The target was a GreA-like transcription elongation factor from Bacteroidota.

Target sequence: MSRGFVKEEDQEEPVLVPPRAAIPEGVTNYVTPNGLAELKQELKDLEYERAHVEAENDTEKRRAQSLIDGKINLLSERLQTARLLDSKDQPKDEIRFGARVKLTNETSGQLQEFQIVGVDEADIKKKKIAFVAPIAKAVTGRKVGEEIDFKLGNEIRKLKVLGITY

Starting nanobody, numbered sequentially along the chain: EVQLLESGGGLVQPGGSLRLSCAASGFYFFVYEMSWVRQAPGKGPEWVSGIDDEGGSTYYADSVKGRFTISRDNSKNTLYLQMNSLRAEDTAVYYCARSFSPSGLDGIDYRGQGTLVTVSS

The structures and binding effects described here may be plausible, but all were computed and none was measured.

## Round 1: Y28N

Y28N was likely a major setback for predicted binding. The binder's Tyr28, in the CDR1 loop, lay against target residues Leu43, Glu47, Ile72 and Ser76, and made a backbone hydrogen bond with Glu47. With asparagine there, the nanobody could not be placed reliably on the target. A short, polar amide was probably a poor cover for this partly greasy patch. The starting design remained the incumbent.

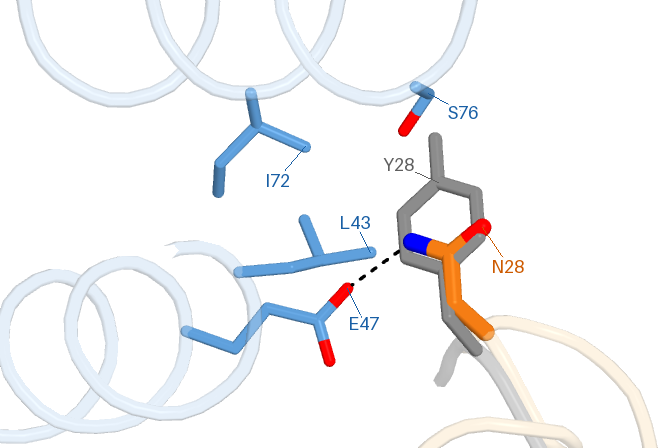
Y28N, with the old side chain in gray, the new one in orange, and target residues Leu43, Glu47, Ile72 and Ser76 in blue. Each close-up shows one of several predicted models, with close polar atoms joined by dashes; the text counts only contacts that most of the models share.

## Round 2: Y32F

The prediction for Y32F placed it far below the incumbent. Tyr32, also in CDR1, rested against the target's Lys44 and Glu47 and hydrogen-bonded to the latter. Phenylalanine keeps the ring and lacks only the hydroxyl, yet the mutant had no convincing binding mode. That pointed to the hydroxyl, a good donor for a carboxylate, as an important part of the interface.

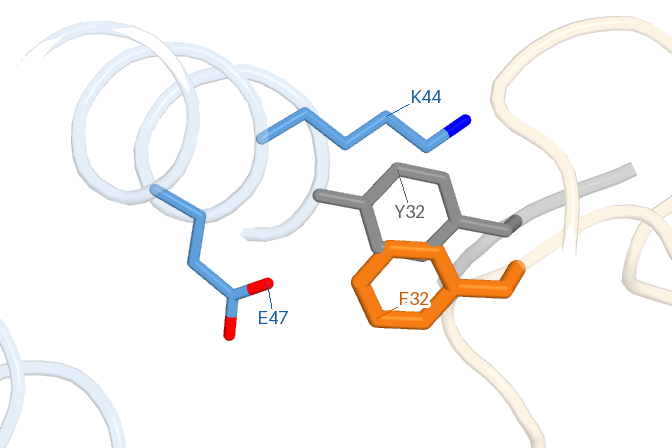
Y32F beside the target's Lys44 and Glu47.

## Round 3: F27R

The F27R mutant was classed as strongly reducing predicted affinity. The binder's Phe27 only grazed the target's Glu47, so its contacts did little to explain why the modelled complex became uncertain with arginine. An aromatic residue at this point in CDR1 often tucks into the nanobody itself, and a charged replacement may have unsettled the loop.

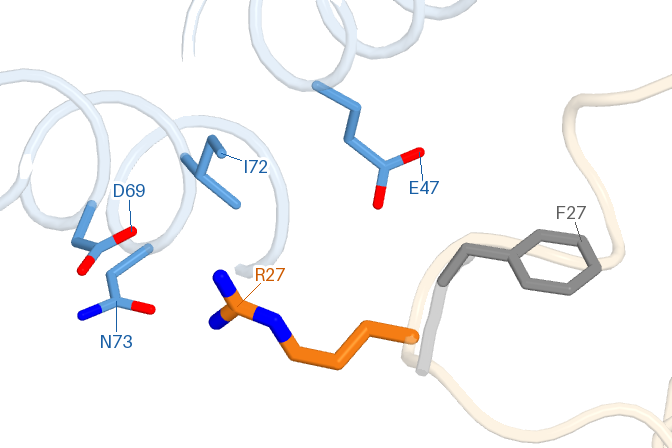
F27R laid onto the earlier design's pose, with target residues Glu47, Asp69, Ile72 and Asn73.

## Round 4: F27K

Next came F27K, and computed affinity for the target worsened sharply. Lysine could in principle have turned Phe27's glancing contact with the target's Glu47 into a salt bridge, but no dependable complex emerged. Both positive side chains had now fared alike, suggesting that a nearby opposite charge could not make up for whatever support the ring gave CDR1.

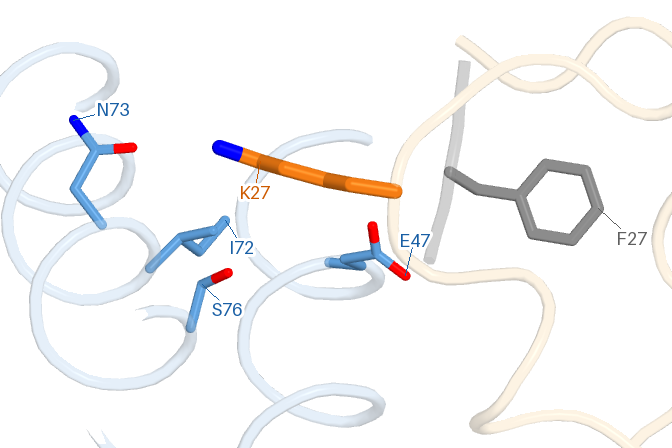
F27K superimposed on the earlier design's pose, with target residues Glu47, Ile72, Asn73 and Ser76.

## Round 5: Y28W

Y28W appeared highly detrimental to modelled binding. Tryptophan kept binder position 28 aromatic, but tyrosine's packing on the target's Leu43, Glu47, Ile72 and Ser76 gave way to an uncertain placement. The broad, rigid indole may have been too much to fit. Together with the asparagine result, this suggested that shape mattered here as well as polarity.

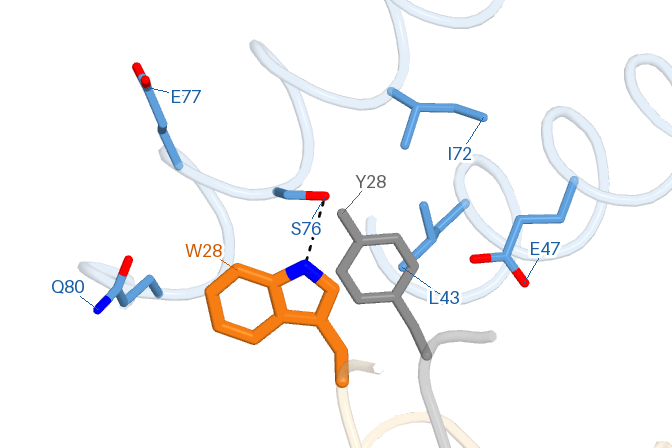
Y28W among target residues Leu43, Glu47, Ile72, Ser76, Glu77 and Gln80.

## Round 6: Y28L

With Y28L in place, the nanobody was expected to outperform the incumbent. Leucine gave up tyrosine's contacts with the target's Leu43, Glu47 and Ile72, including the backbone hydrogen bond, and settled against Ser76, Leu79 and Gln80 along one target helix. Elsewhere, the binder's Phe30 gained packing against the target's Lys40, and the binder's Arg98, in CDR3, formed a salt bridge with the target's Glu47.

Leucine is greasier than asparagine and more compact than either aromatic residue, which may have let it meet Leu79 while the surrounding loops seated better. Y28L was carried forward.

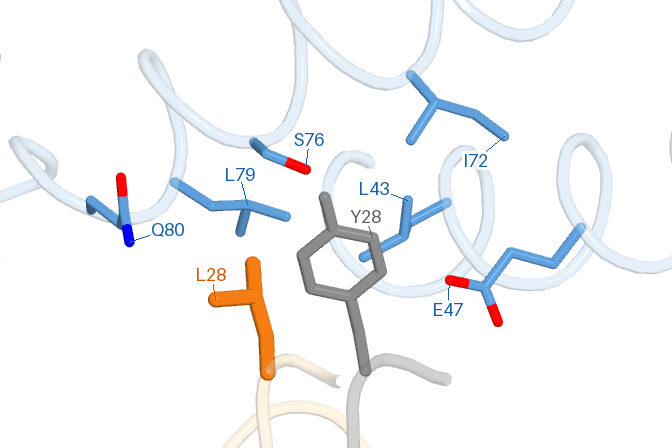
Y28L with the target's Leu43, Glu47, Ile72, Ser76, Leu79 and Gln80.

## Round 7: Y32L

By the prediction, Y32L was likely a large step backward. In the new incumbent, Tyr32 leaned on the target's Lys44 and still hydrogen-bonded to Glu47. The leucine mutant found no well-defined position on the target. Leucine offers neither a flat ring for the lysine's carbon chain nor a side-chain donor for the glutamate, and given Y32F, losing the donor may have been enough.

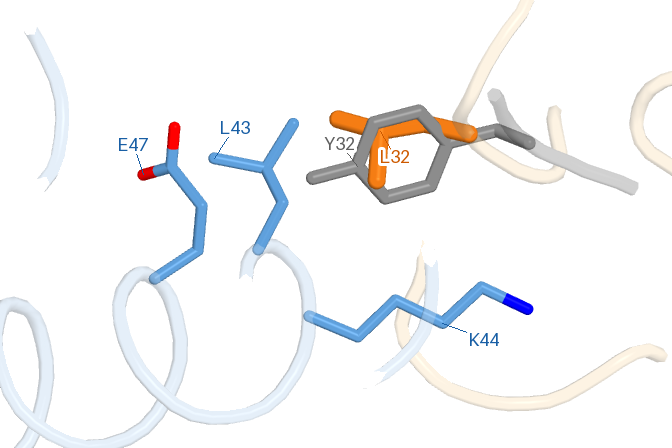
Y32L near target residues Leu43, Lys44 and Glu47.

## Round 8: F100T

Modelling F100T against the target put it above the incumbent. The binder's Phe100, in CDR3, had pressed against the target's Lys44, whereas threonine made no lasting contact with the target. Losing a contact does not explain a gain, though the bulky ring may have crowded that edge of the interface or constrained its own loop. F100T joined Y28L in the incumbent.

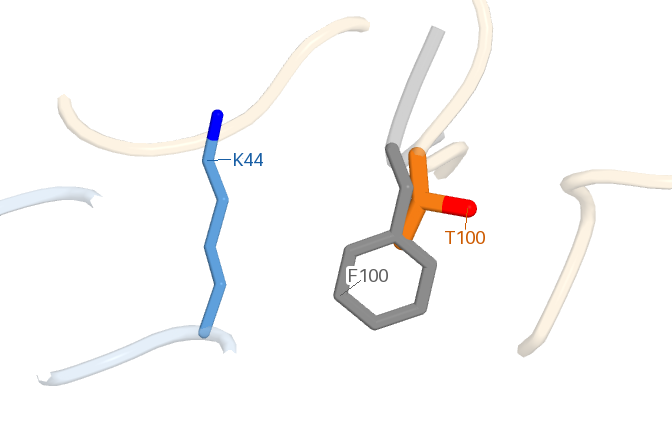
F100T next to the target's Lys44.

## Round 9: V31F

V31F fell into the affinity-reducing class, with a large predicted loss. The binder's Val31 nestled among Lys40, Leu43 and Lys44 on one face of a target helix, where the leucine and the lysines' carbon chains offered a nonpolar surface. With phenylalanine, the complex could not be modelled with confidence, plausibly because a spot that suited valine had no room for a ring.

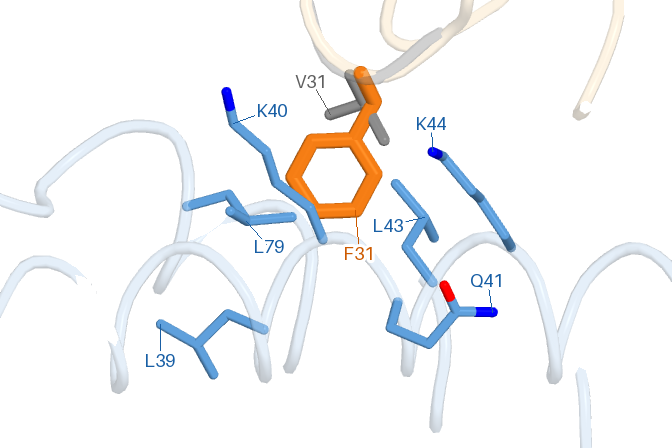
V31F laid onto the earlier design's pose, with target residues Leu39, Lys40, Gln41, Leu43, Lys44 and Leu79.

## Round 10: S101N

S101N was tried, and predicted affinity was roughly maintained. Neither serine nor asparagine at this CDR3 position touched the target consistently, so exchanging one small polar residue for another presumably changed little at the interface. The incumbent kept Ser101.

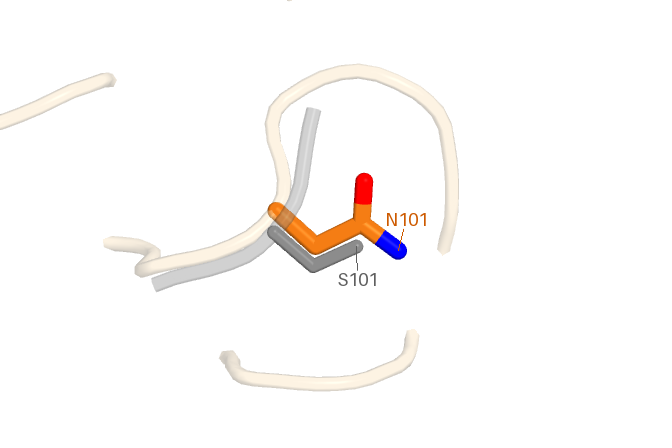
S101N, with no target residue close enough to be drawn.

## Round 11: S103K

S103K appeared inconsequential for computed binding. The mutation put a long, positively charged side chain into CDR3, but like the serine before it, the lysine found no steady partner on the target. The extra charge probably sat too far from the interface to matter, and it was not kept.

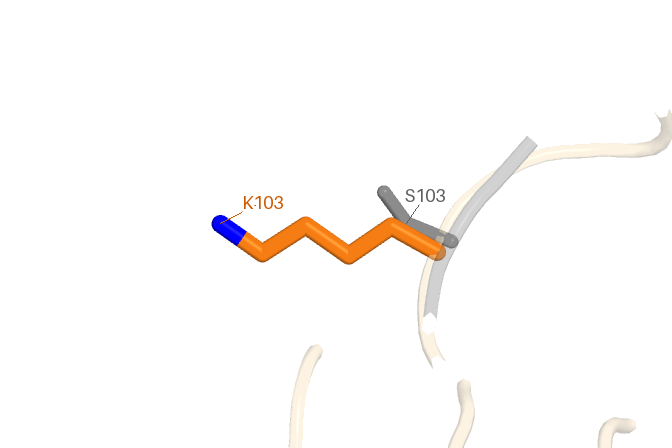
S103K, with no target residue near enough to appear.

## Round 12: F30M

Had F30M gone ahead, the incumbent would have been by far the better predicted binder. Phe30 in CDR1 spanned the target's Lys40 and Leu79, linking the two helical stretches of the site. Methionine left the docking uncertain. Although it is also hydrophobic, its slim, flexible chain may have been unable to stand in for a broad, rigid ring.

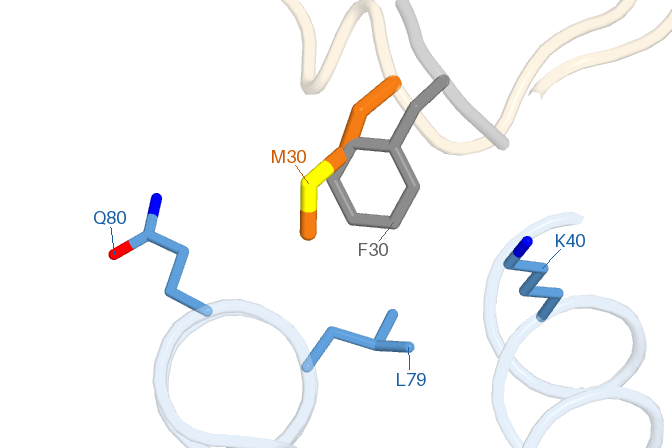
F30M with target residues Lys40, Leu79 and Gln80.

## Round 13: V31I

V31I was likely a severe setback, according to the prediction. Isoleucine is only one carbon larger than valine, yet Val31's fit against the target's Lys40, Leu43 and Lys44 was replaced by no trustworthy arrangement. Since phenylalanine had also fared badly, the simplest reading was a tight size limit at this binder position, even for side chains of similar chemistry.

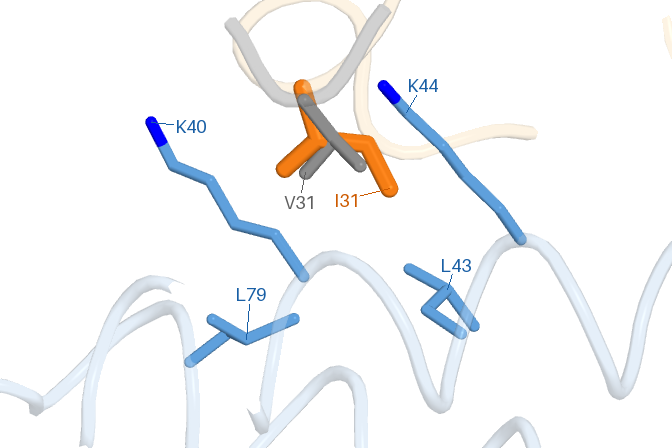
V31I beside the target's Lys40, Leu43, Lys44 and Leu79.

## Round 14: S99V/D109E

The computed comparison placed S99V/D109E above the incumbent. Both positions lie in the binder's CDR3, and neither held a stable contact with the target before or after, so the contacts left the gain unexplained. The pair may have adjusted the base of the loop near Arg98, the partner of the target's Glu47. Neither mutation was tested alone, so neither could take the credit. Both were carried forward with Y28L and F100T.

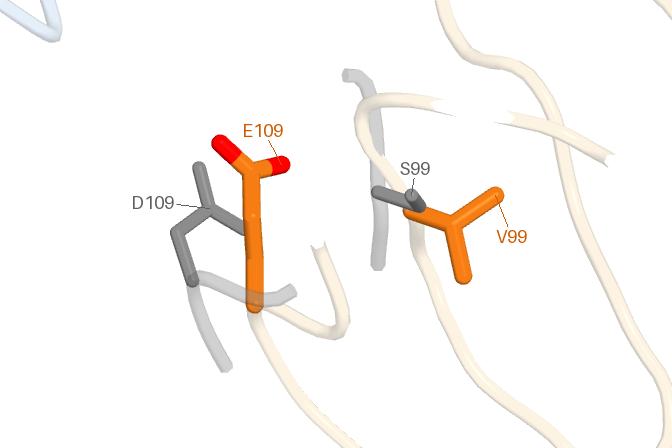
S99V/D109E, with no target residue close enough to be shown.

## Round 15: L28G/Y32V

The double mutant L28G/Y32V was classed as greatly weakening predicted affinity. It removed Leu28's packing along the target's Ser76, Leu79 and Gln80, together with the tyrosine that touched the target's Lys44 and hydrogen-bonded to Glu47. No credible binding mode remained. Glycine has no side chain to pack and valine has no hydroxyl, so either could have done harm, and their effects could not be separated.

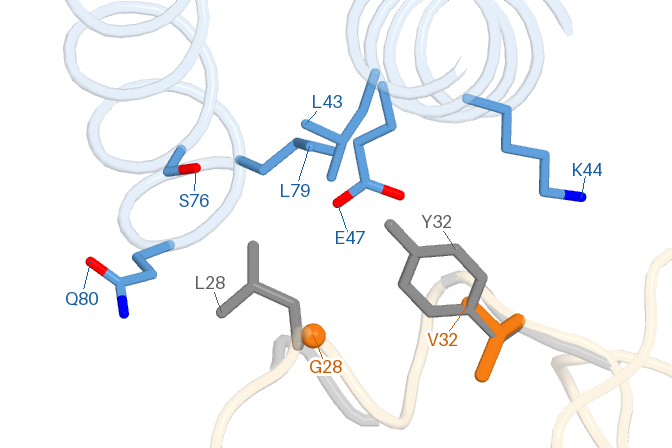
L28G/Y32V overlaid on the earlier design's pose, with target residues Leu43, Lys44, Glu47, Ser76, Leu79 and Gln80.

## Round 16: D53G

D53G followed, and expected affinity for the target dropped steeply. The binder's Asp53, in CDR2, formed a salt bridge with the target's Lys40, while glycine made no persistent target contact. The neighbouring Glu54 also paired with that lysine in the incumbent, but apparently could not compensate. Glycine's flexibility may also have loosened the loop. Asp53 stayed.

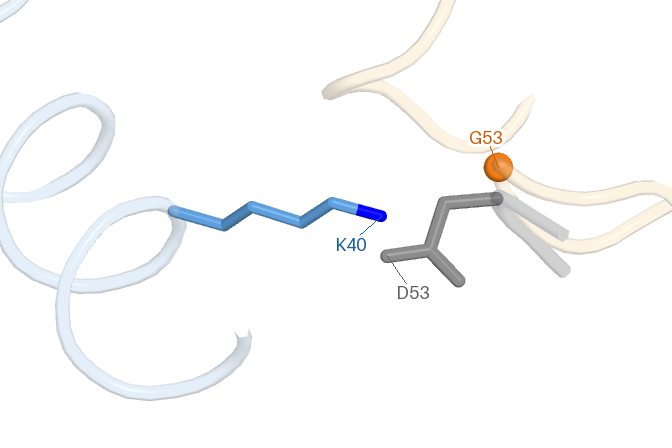
D53G beside the target's Lys40.

## What this target wants from a binder

The best design was Y28L/S99V/F100T/D109E. It was predicted to bind far better than the starting nanobody, with moderate confidence in the modelled interface.

Its sequence: EVQLLESGGGLVQPGGSLRLSCAASGFLFFVYEMSWVRQAPGKGPEWVSGIDDEGGSTYYADSVKGRFTISRDNSKNTLYLQMNSLRAEDTAVYYCARVTSPSGLDGIEYRGQGTLVTVSS

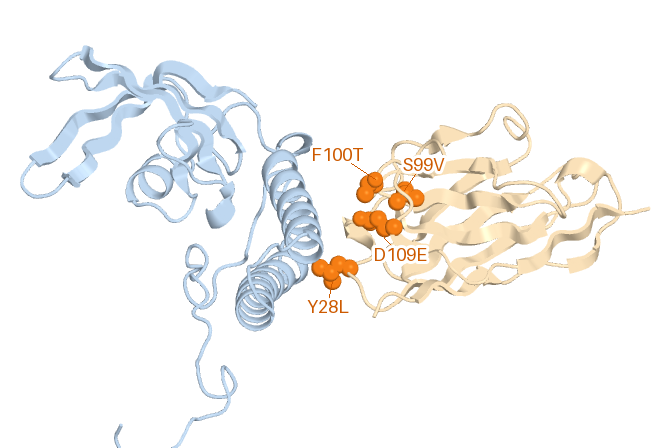
The whole final complex, with the target in pale blue, the binder in pale orange, and side chains that differ from the start as orange spheres.

The predictions favored a CDR1 whose side chains closely fit the target's helical surface. That meant leucine at binder position 28 against the target's Ser76, Leu79 and Gln80, a phenylalanine ring at 30 across Lys40 and Leu79, and a compact valine at 31 against Lys40 and Leu43. At 32 they favored tyrosine, which both rested on the target's Lys44 and hydrogen-bonded to Glu47.

Complementary charges surrounded this packing. The binder's Asp53 and Glu54 paired with the target's Lys40, and its Arg98 with the target's Glu47, although only Asp53 was tested by mutation.

The predictions argued against asparagine or tryptophan at binder position 28, methionine at 30, larger side chains at 31, and losing the hydroxyl at 32 or the acid at 53. They also disfavored a positive charge in place of Phe27, despite its minimal contact with the target. CDR3 was more forgiving: the changes at 101 and 103 made little difference, while F100T and the S99V/D109E pair improved predicted binding even though the new residues made no steady contact with the target.